Side-chain requirements of a minibinder against an AsnC family regulator

A methionine on a loop, within reach of several binder side chains at once, marks one edge of the site examined here. It belongs to the target, a putative AsnC family transcriptional regulator from Pseudomonadota. All structures and binding outcomes below are computed predictions, and none has been measured.

Target sequence: MSLNQVDRQILALLQKDASLSTAEIADKVGLSQSPCWRRIARLEQEGYITNKVAILDAKLLGFDMLVYAHVRLSSHGRDQLAQFEKLIMSYDEVTECYSMAGTMDFMLRIISKGIEGYELFVRDKLLCLEYVQEVHSNVTMTCVKRSTALPL

Starting binder, 90 residues: MLEYLEREASDEVKREIEEAKEDEVEIRLRFVLRPEDDLGLSGEEYIKKFRLIVGVIAMNYARDWRLVESEAEEGEDNRFYIRVRLRRRQ

Modelled complex:
């Protein structure tokens, strides 16, 4: 079923503030509460809303180092790529990982507590792997913009 | 400008590792923050960021070495002094 304009309005509200009640959403989109609830439930069931999480302040919690790391493997065999991907799934420090076109194989978004946390992660989790040939890290300076919102 | 810091740091790390005769090397950099590159951070924040940048560069290019010390300090006229010490891995 394709999304209509009301569905898009509901998603736009929820992606900005998922703590809004069904009543609040209904009022904003011009529905009564019961139809609004059913639309939200359908959007969840159909997978348009995949998760609801709190957004935390990384700096206050001591995660003050955000690094984008590019990784090149020494071999591009299917086993080594799959092995690396599986390992990355287990590392909480890695918040995003993309396979890349070009000369580097993966890009990782890594968050840690200071340079000590980052050094430990790279040393113990990446450079220890014999098939990892290069890790090239770019430290972020300031966060100019970060948004989870889609341009609906 | 920050690309210059990264390039200078990587060159210095590579040189010191190639020339190393002992188990420990020290990398020293002097960096001038130009007004056009100033993001409005405090000196303390810049010290932290430059320390991190040079430390990360050292880790990128000195794989057989571990980071033992990373320090930075602010000097006069927007100068920053960064010192990194590496020791061979066992």
């Amino acid at each position: 079923m394709s999304l209509n304009q009301v569905d898009r309005q509901i998603l736009a509200l929820l992606q900005k503030d998922a703590s809004l009640s069904t009543a609040e959403i209904a009022d904003k989109v011009g529905l009564s509460q019961s139809p609004c609830w059913r639309r939200i439930a359908r959007l969840e069931q159909e997978g348009y809303i995949t998760n609801k999480v709190a957004i935390l302040d990384a700096k206050l919690l001591g995660f003050d180092m955000l690094v984008y790391a590019h990784v090149r493997l020494s071999s591009h065999g299917r086993d080594q790529l799959a092995q690396f991907e599986k390992l990355i799934m287990s590392y909480d420090e890695v918040t995003e990982c993309y396979s890349m076109a070009g000369t580097m194989d993966f890009m990782l978004r890594i968050i840690s507590k200071g340079i000590e946390g980052y050094e430990l992660f790279v040393r113990d989790k990446l450079l220890c792997l014999e098939y990892v040939q290069e890790v090239h890290s770019n430290v972020t300076m300031t966060c100019v913009k970060r948004s989870t919102a889609l341009p609906l | 400008m920050l690309e210059y810091l990264e390039r200078e740091a990587s060159d210095e790390v590579k040189r010191e590792i190639e020339e190393a005769k002992e188990d420990e090397v020290e990398i020293r950099l002097r960096f001038v923050l130009r007004p056009e590159d100033d993001l409005g951070l405090s000196g303390e924040e810049y010290i932290k960021k430059f320390r991190l940048i040079v430390g990360v560069i050292a880790m990128n290019y000195a794989r057989d070495w571990r980071l033992v010390e990373s320090e930075a300090e602010e000097g006069e006229d927007n100068r920053f002094y960064i010192r990194v010490r590496l020791r061979r891995r066992q």

The methionine is target M141. Beside it lie a strand carrying H136 to V139 and a helix presenting I115, E116, Y118, E119 and R123. The binder lays its second helix across both. Each trial makes substitutions in the baseline, the best binder design so far, and is judged against it.

1. The substitution is G55->V, and the predicted verdict is a gain. Glycine, in the binder's second helix, only grazes target I115, whereas valine rests against both I115 and E119. The added nonpolar side chain probably fills a gap. A salt bridge also appears between binder E45 and target K59, and the variant becomes the baseline.

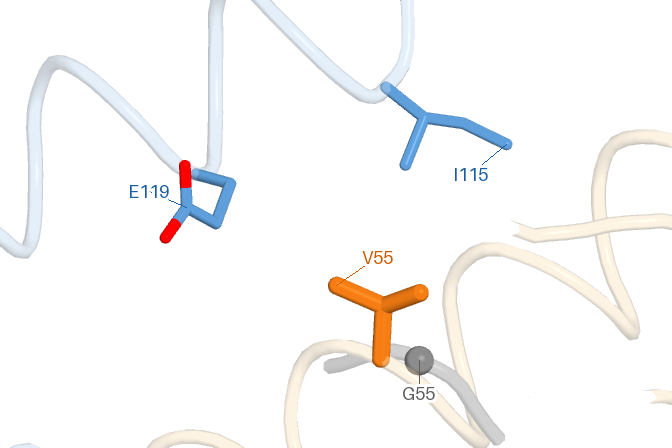
G55->V beside target I115 and E119, with the old side chain in gray, the new in orange and target residues in blue. Here and below, any dashes link polar atoms that lie close in one sampled model; the text counts only contacts that most of the models share.

2. In the L2->M variant, predicted binding is weaker than in the baseline. Leucine, on a binder loop, lies against target M141; with methionine, the binder cannot be placed reliably. No new contacts are therefore available to explain the loss, and leucine stays.

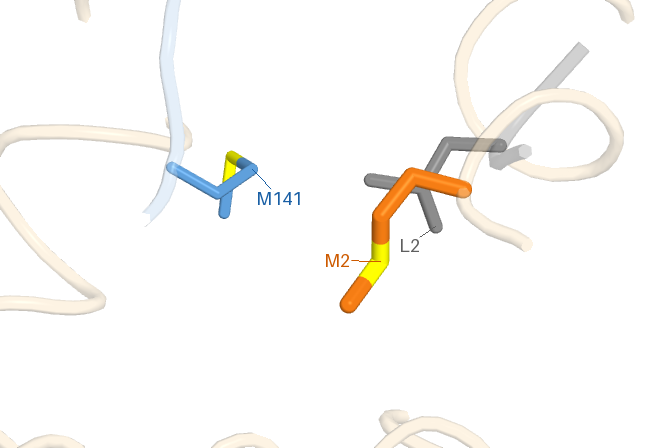
L2->M beside target M141.

3. Should the binder carry I17->V, its affinity is expected to hold about steady. Neither side chain keeps contact with the target from this position in the first helix, so removing one methyl group plausibly matters little. The baseline stands.

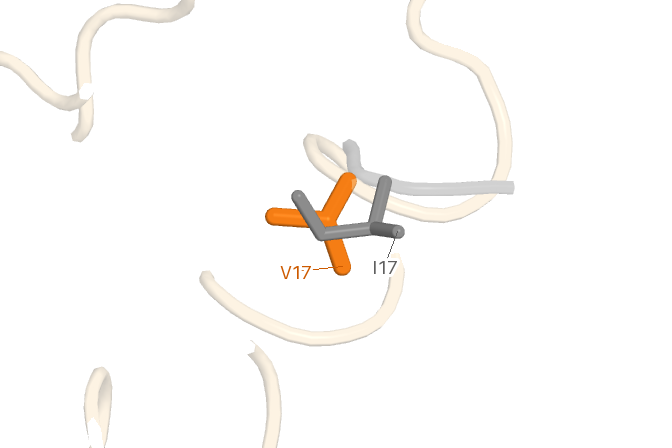
I17->V, with no target residue close enough to draw.

4. For F31->Y, the computed verdict is neutral. Neither ring engages the target from the binder's first strand. Binder L39 loses its contact with target T142 at no evident cost, and the substitution is not kept.

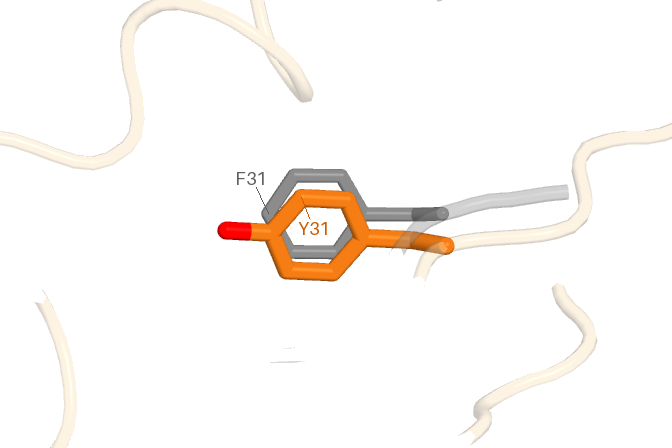
F31->Y, with no target residue within drawing range.

5. In the Y46->F/V56->L/L67->F variant, modelled binding is weaker. The original residues meet target M141, the Y118, S137 and V139 cluster, and E119, respectively, but the variant has no dependable bound arrangement. Larger side chains at 56 or 67 may crowd the interface, although no single cause is isolated. The baseline is unchanged.

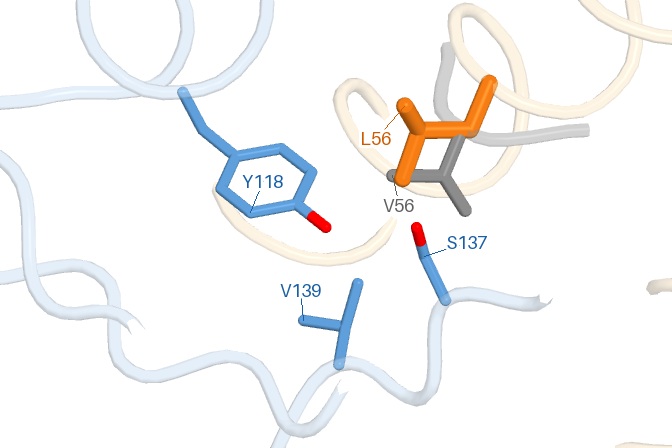
V56->L beside target Y118, S137 and V139.

6. Should the binder carry K14->I/L33->F/Y46->F, its affinity is predicted to fall. Binder positions 14 and 33 stay off the interface, and F46 meets target M141 as tyrosine does. Binder L41 gains M141, but L39 leaves target T142 and R51 loses its salt bridge to target E116. The lost charge pair may contribute, and the set is discarded.

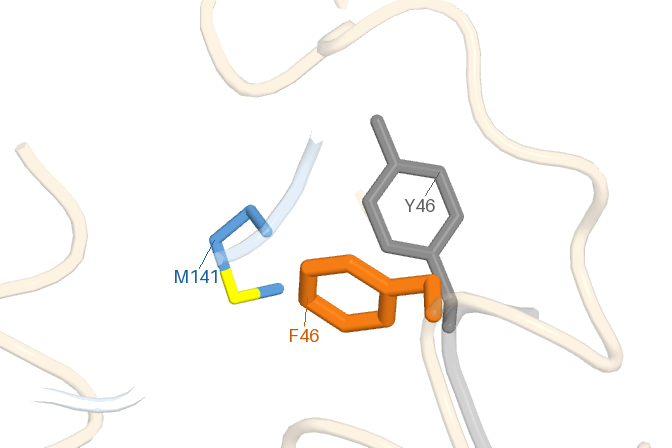
Y46->F beside target M141.

7. For I17->V/K48->E/L52->A, the predicted verdict is a large gain. In the second helix, E48 gives up lysine's salt bridge to target D64, while A52 retains target M65, I115 and V139 and loses Y118. Binder N60 gains a hydrogen bond to the backbone of target S137, suggesting that the smaller alanine lets the helix settle better. V17 remains off the interface and is neutral in trial 3, so the other two substitutions are likelier causes, though they cannot be separated. All three enter the baseline.

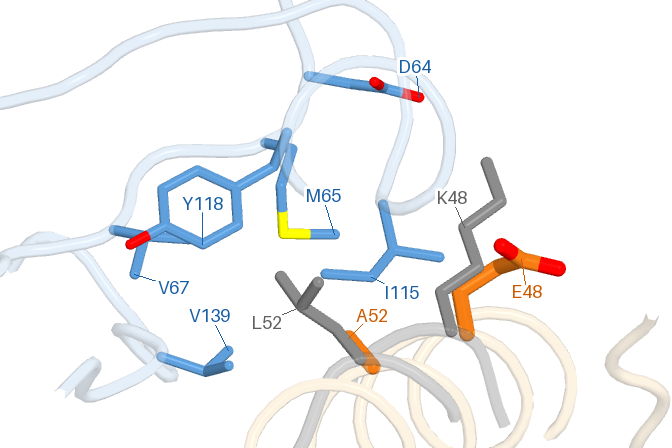
L52->A/K48->E among target D64, M65, V67, I115, Y118 and V139.

8. In the L2->I/I53->T/V55->A variant, computed binding is far weaker. Binder I2 still meets target M141, but in the second helix T53 keeps only V139, losing M141, and A55 no longer reaches I115. The salt bridge from binder R51 also disappears. Thinner nonpolar coverage is a plausible cause, consistent with trial 1, and the baseline stands.

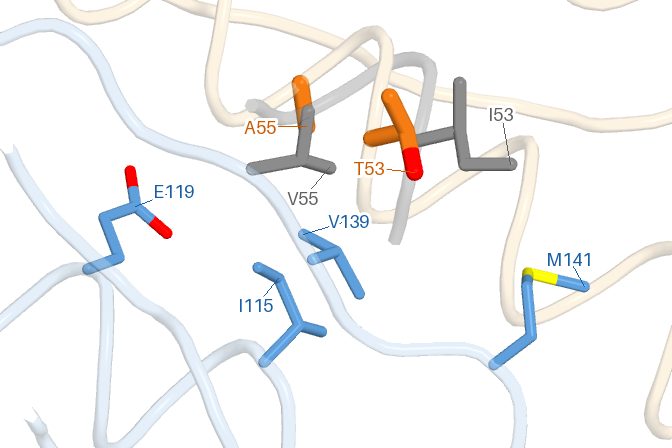
I53->T/V55->A beside target I115, E119, V139 and M141.

9. Should the binder carry K49->G/A52->S/I53->Y, its affinity is expected to fall. Binder K49 hydrogen-bonds to the backbone of target T140 and lies along M141; glycine retains only a faint touch on M141. Binder S52 loses target V139, while Y53, L2 and L39 all lose M141. These helix substitutions appear to uncover the target methionine, and none is retained.

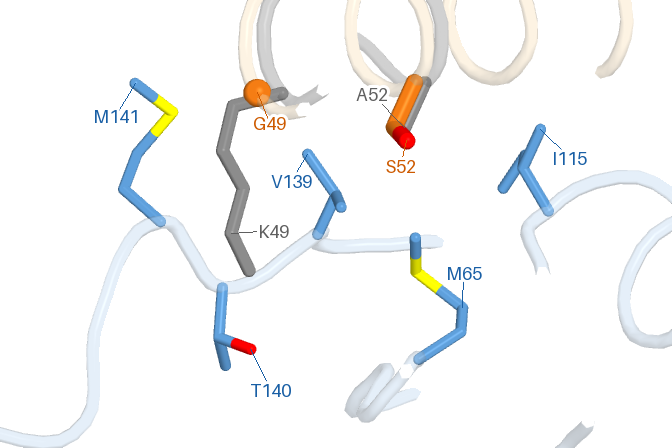
A52->S/K49->G beside target M65, I115, V139, T140 and M141.

10. For L2->M/R63->P, the modelled verdict is a gain. Binder M2 preserves the contact with target M141. In the loop after the second helix, proline surrenders arginine's contact with target L127 and its hydrogen bonds to the V132 and Q133 backbone. The contacts do not explain the gain, though proline may usefully stiffen the loop. The loss with L2->M alone points toward proline, but comes from an earlier baseline. Both substitutions are carried forward.

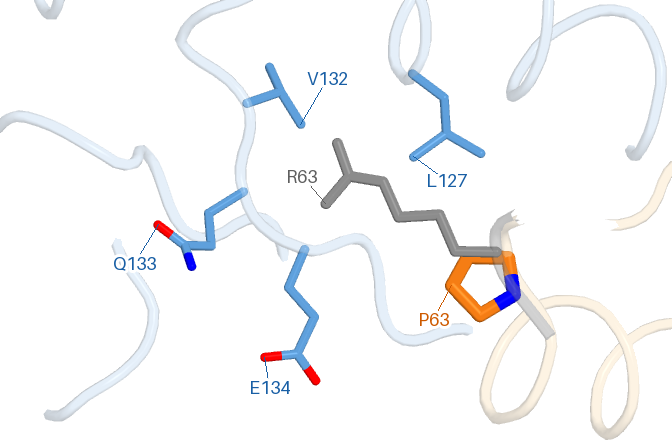
R63->P beside target L127, V132, Q133 and E134.

11. In the L41->V/E48->V/V55->K variant, predicted binding is far weaker. The shortened binder loop residue V41 loses target T142, and V48 only brushes M65. Binder K55 keeps target I115 and forms a salt bridge with E119, yet R51 loses its own bridge, and L39 and A52 lose target M141 and V139, respectively. The new charge pair seems unable to offset these disturbances. The baseline stays.

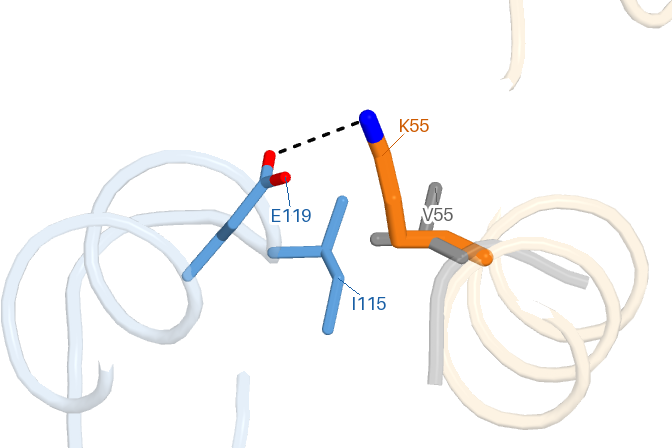
V55->K beside target I115 and E119.

12. Should the binder carry Y4->R/D37->E/R89->D, its affinity is predicted to rise. None of the new residues holds a target contact. Binder R89, near the chain end, skirts target R123 and L127, so aspartate may relieve repulsion between the arginines. On the binder's second strand, L67 now meets target E116 and S70 hydrogen-bonds to it. Credit cannot be divided, and all three substitutions join the baseline.

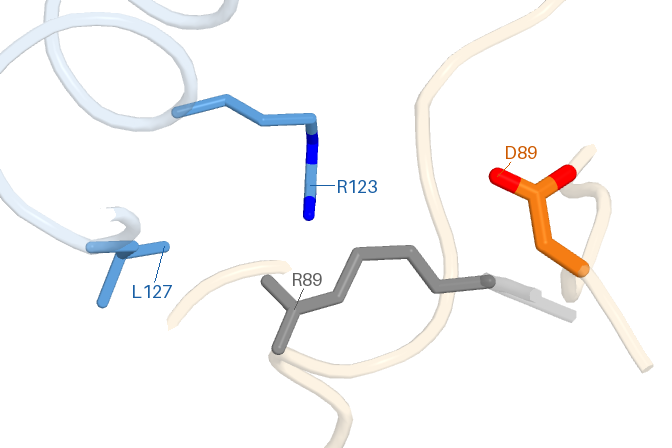
R89->D near target R123 and L127.

13. For E45->W/A52->M/N60->S, the computed verdict is a large loss. Along the second helix, W45 exchanges a marginal contact with target K59 for M141 and T142, while binder L39, L41 and I53 lose their hold on that loop. M52 trades target V139 for D64, and S60 loses both target H136 and the S137 backbone hydrogen bond. Added bulk may displace existing contacts, while serine is probably too short to replace asparagine. The set is dropped.

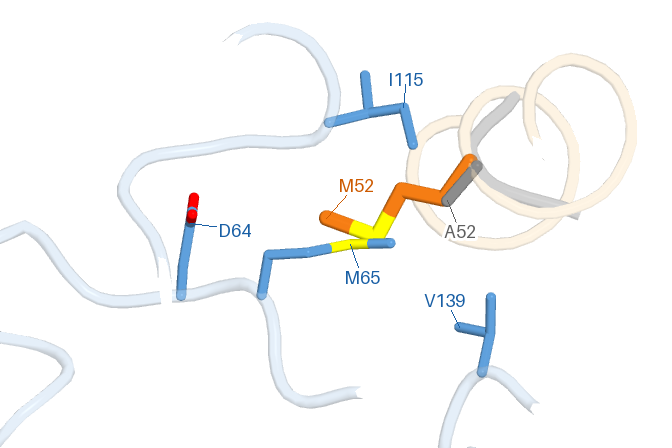
A52->M among target D64, M65, I115 and V139.

14. In the K49->Y/M59->R/L67->E variant, modelled binding is far weaker. In the baseline, K49 holds target T140 and M141, M59 covers Y118, E119 and V122, and L67 lies against E116 and E119. The variant has no trustworthy placement, so explanations are tentative: arginine may suit the partly nonpolar patch poorly, and E67 may repel the target glutamates. The baseline is retained.

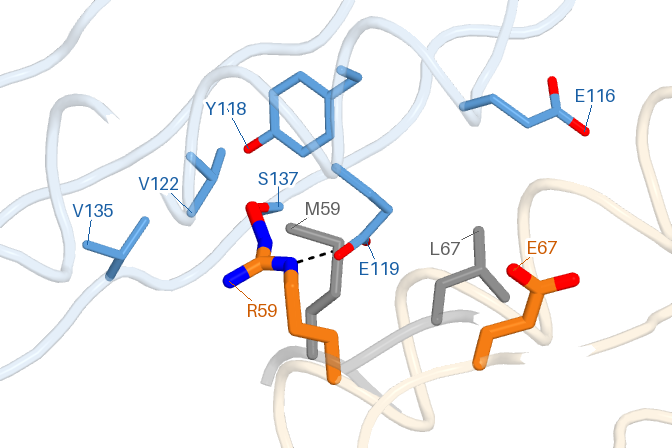
M59->R/L67->E near target E116, Y118, E119, V122, V135 and S137.

15. Should the binder carry I53->Y/S70->N, its affinity is expected to fall sharply. As in trial 9, Y53 keeps target V139 but loses M141. N70 only skims target I115 and E116, without serine's hydrogen bond to E116. Binder A52 and V56 also lose target V139 and Y118, respectively, suggesting that the helix shifts, perhaps to accommodate the ring. Neither substitution is tested alone or kept.

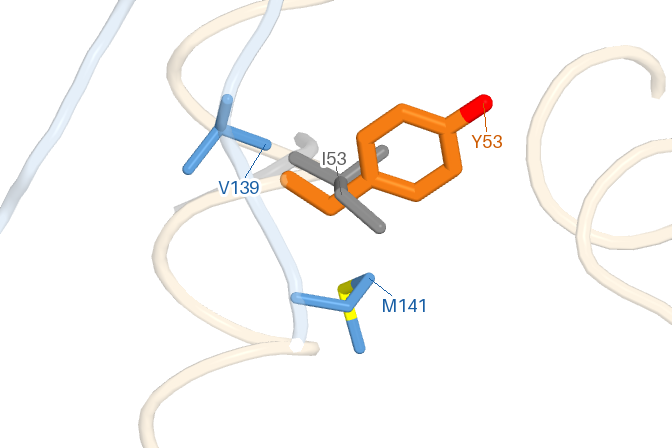
I53->Y beside target V139 and M141.

16. For M2->Y/V55->I/L67->Y, the predicted verdict is a loss. Binder Y2 leaves target M141 for a glancing contact with N138, and I55 keeps I115 but loses E119. Y67 hydrogen-bonds to target E116, but its backbone bond to E119 disappears, as does the bond from binder S70 to E116. The larger residues seem to cost more contacts than they supply, and the baseline stands.

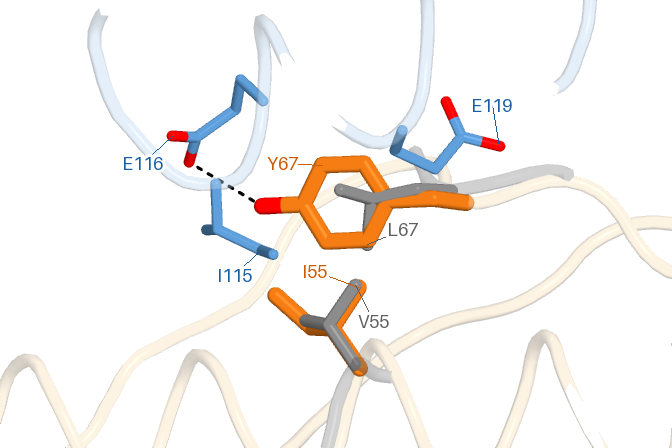
L67->Y/V55->I beside target I115, E116 and E119.

The best design is that of trial 12, which has a confidently modelled interface and is predicted to bind far better than the start. It carries L2->M/Y4->R/I17->V/D37->E/K48->E/L52->A/G55->V/R63->P/R89->D.

Final sequence: MMERLEREASDEVKREVEEAKEDEVEIRLRFVLRPEEDLGLSGEEYIEKFRAIVVVIAMNYAPDWRLVESEAEEGEDNRFYIRVRLRRDQ

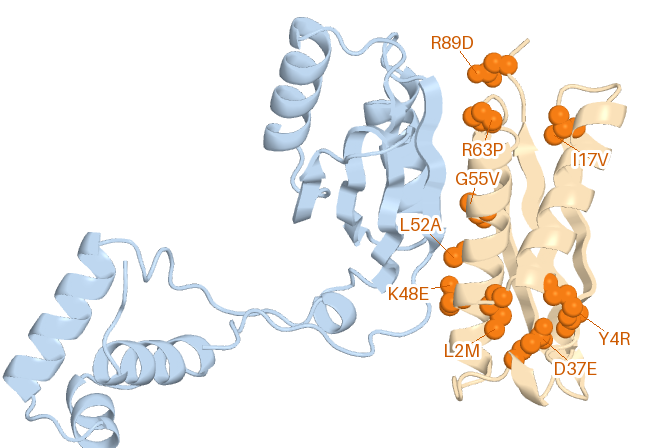
The whole final complex, with the target in pale blue, the binder in pale orange and side chains that differ from the start as orange spheres.

The predictions favor a binder helix with a closely fitted nonpolar face: alanine at 52 against target M65, I115 and V139, isoleucine at 53 spanning V139 and M141, valine at 55 on I115, and valine at 56 and methionine at 59 around Y118. Binder M2, L39 and L41 add aliphatic cover for target M141 and T142. Only valine at 55 shows its benefit in isolation; the other preferences are largely inferred from contacts and combined substitutions.

Around this face, the favored designs keep polar anchors. Binder K49 and N60 bond to the target backbone at T140 and S137, R51 and S70 engage target E116, and L67 rests against E116 and E119. The binder backbone at P63 and W65 bonds to target R123, near which an acidic residue at 89 appears preferable to arginine. The predictions disfavor combinations that uncover target M141, shorten the anchors at 49 or 60, put bulky or polar residues at 52 or 53, or introduce charge at 55, 59 or 67.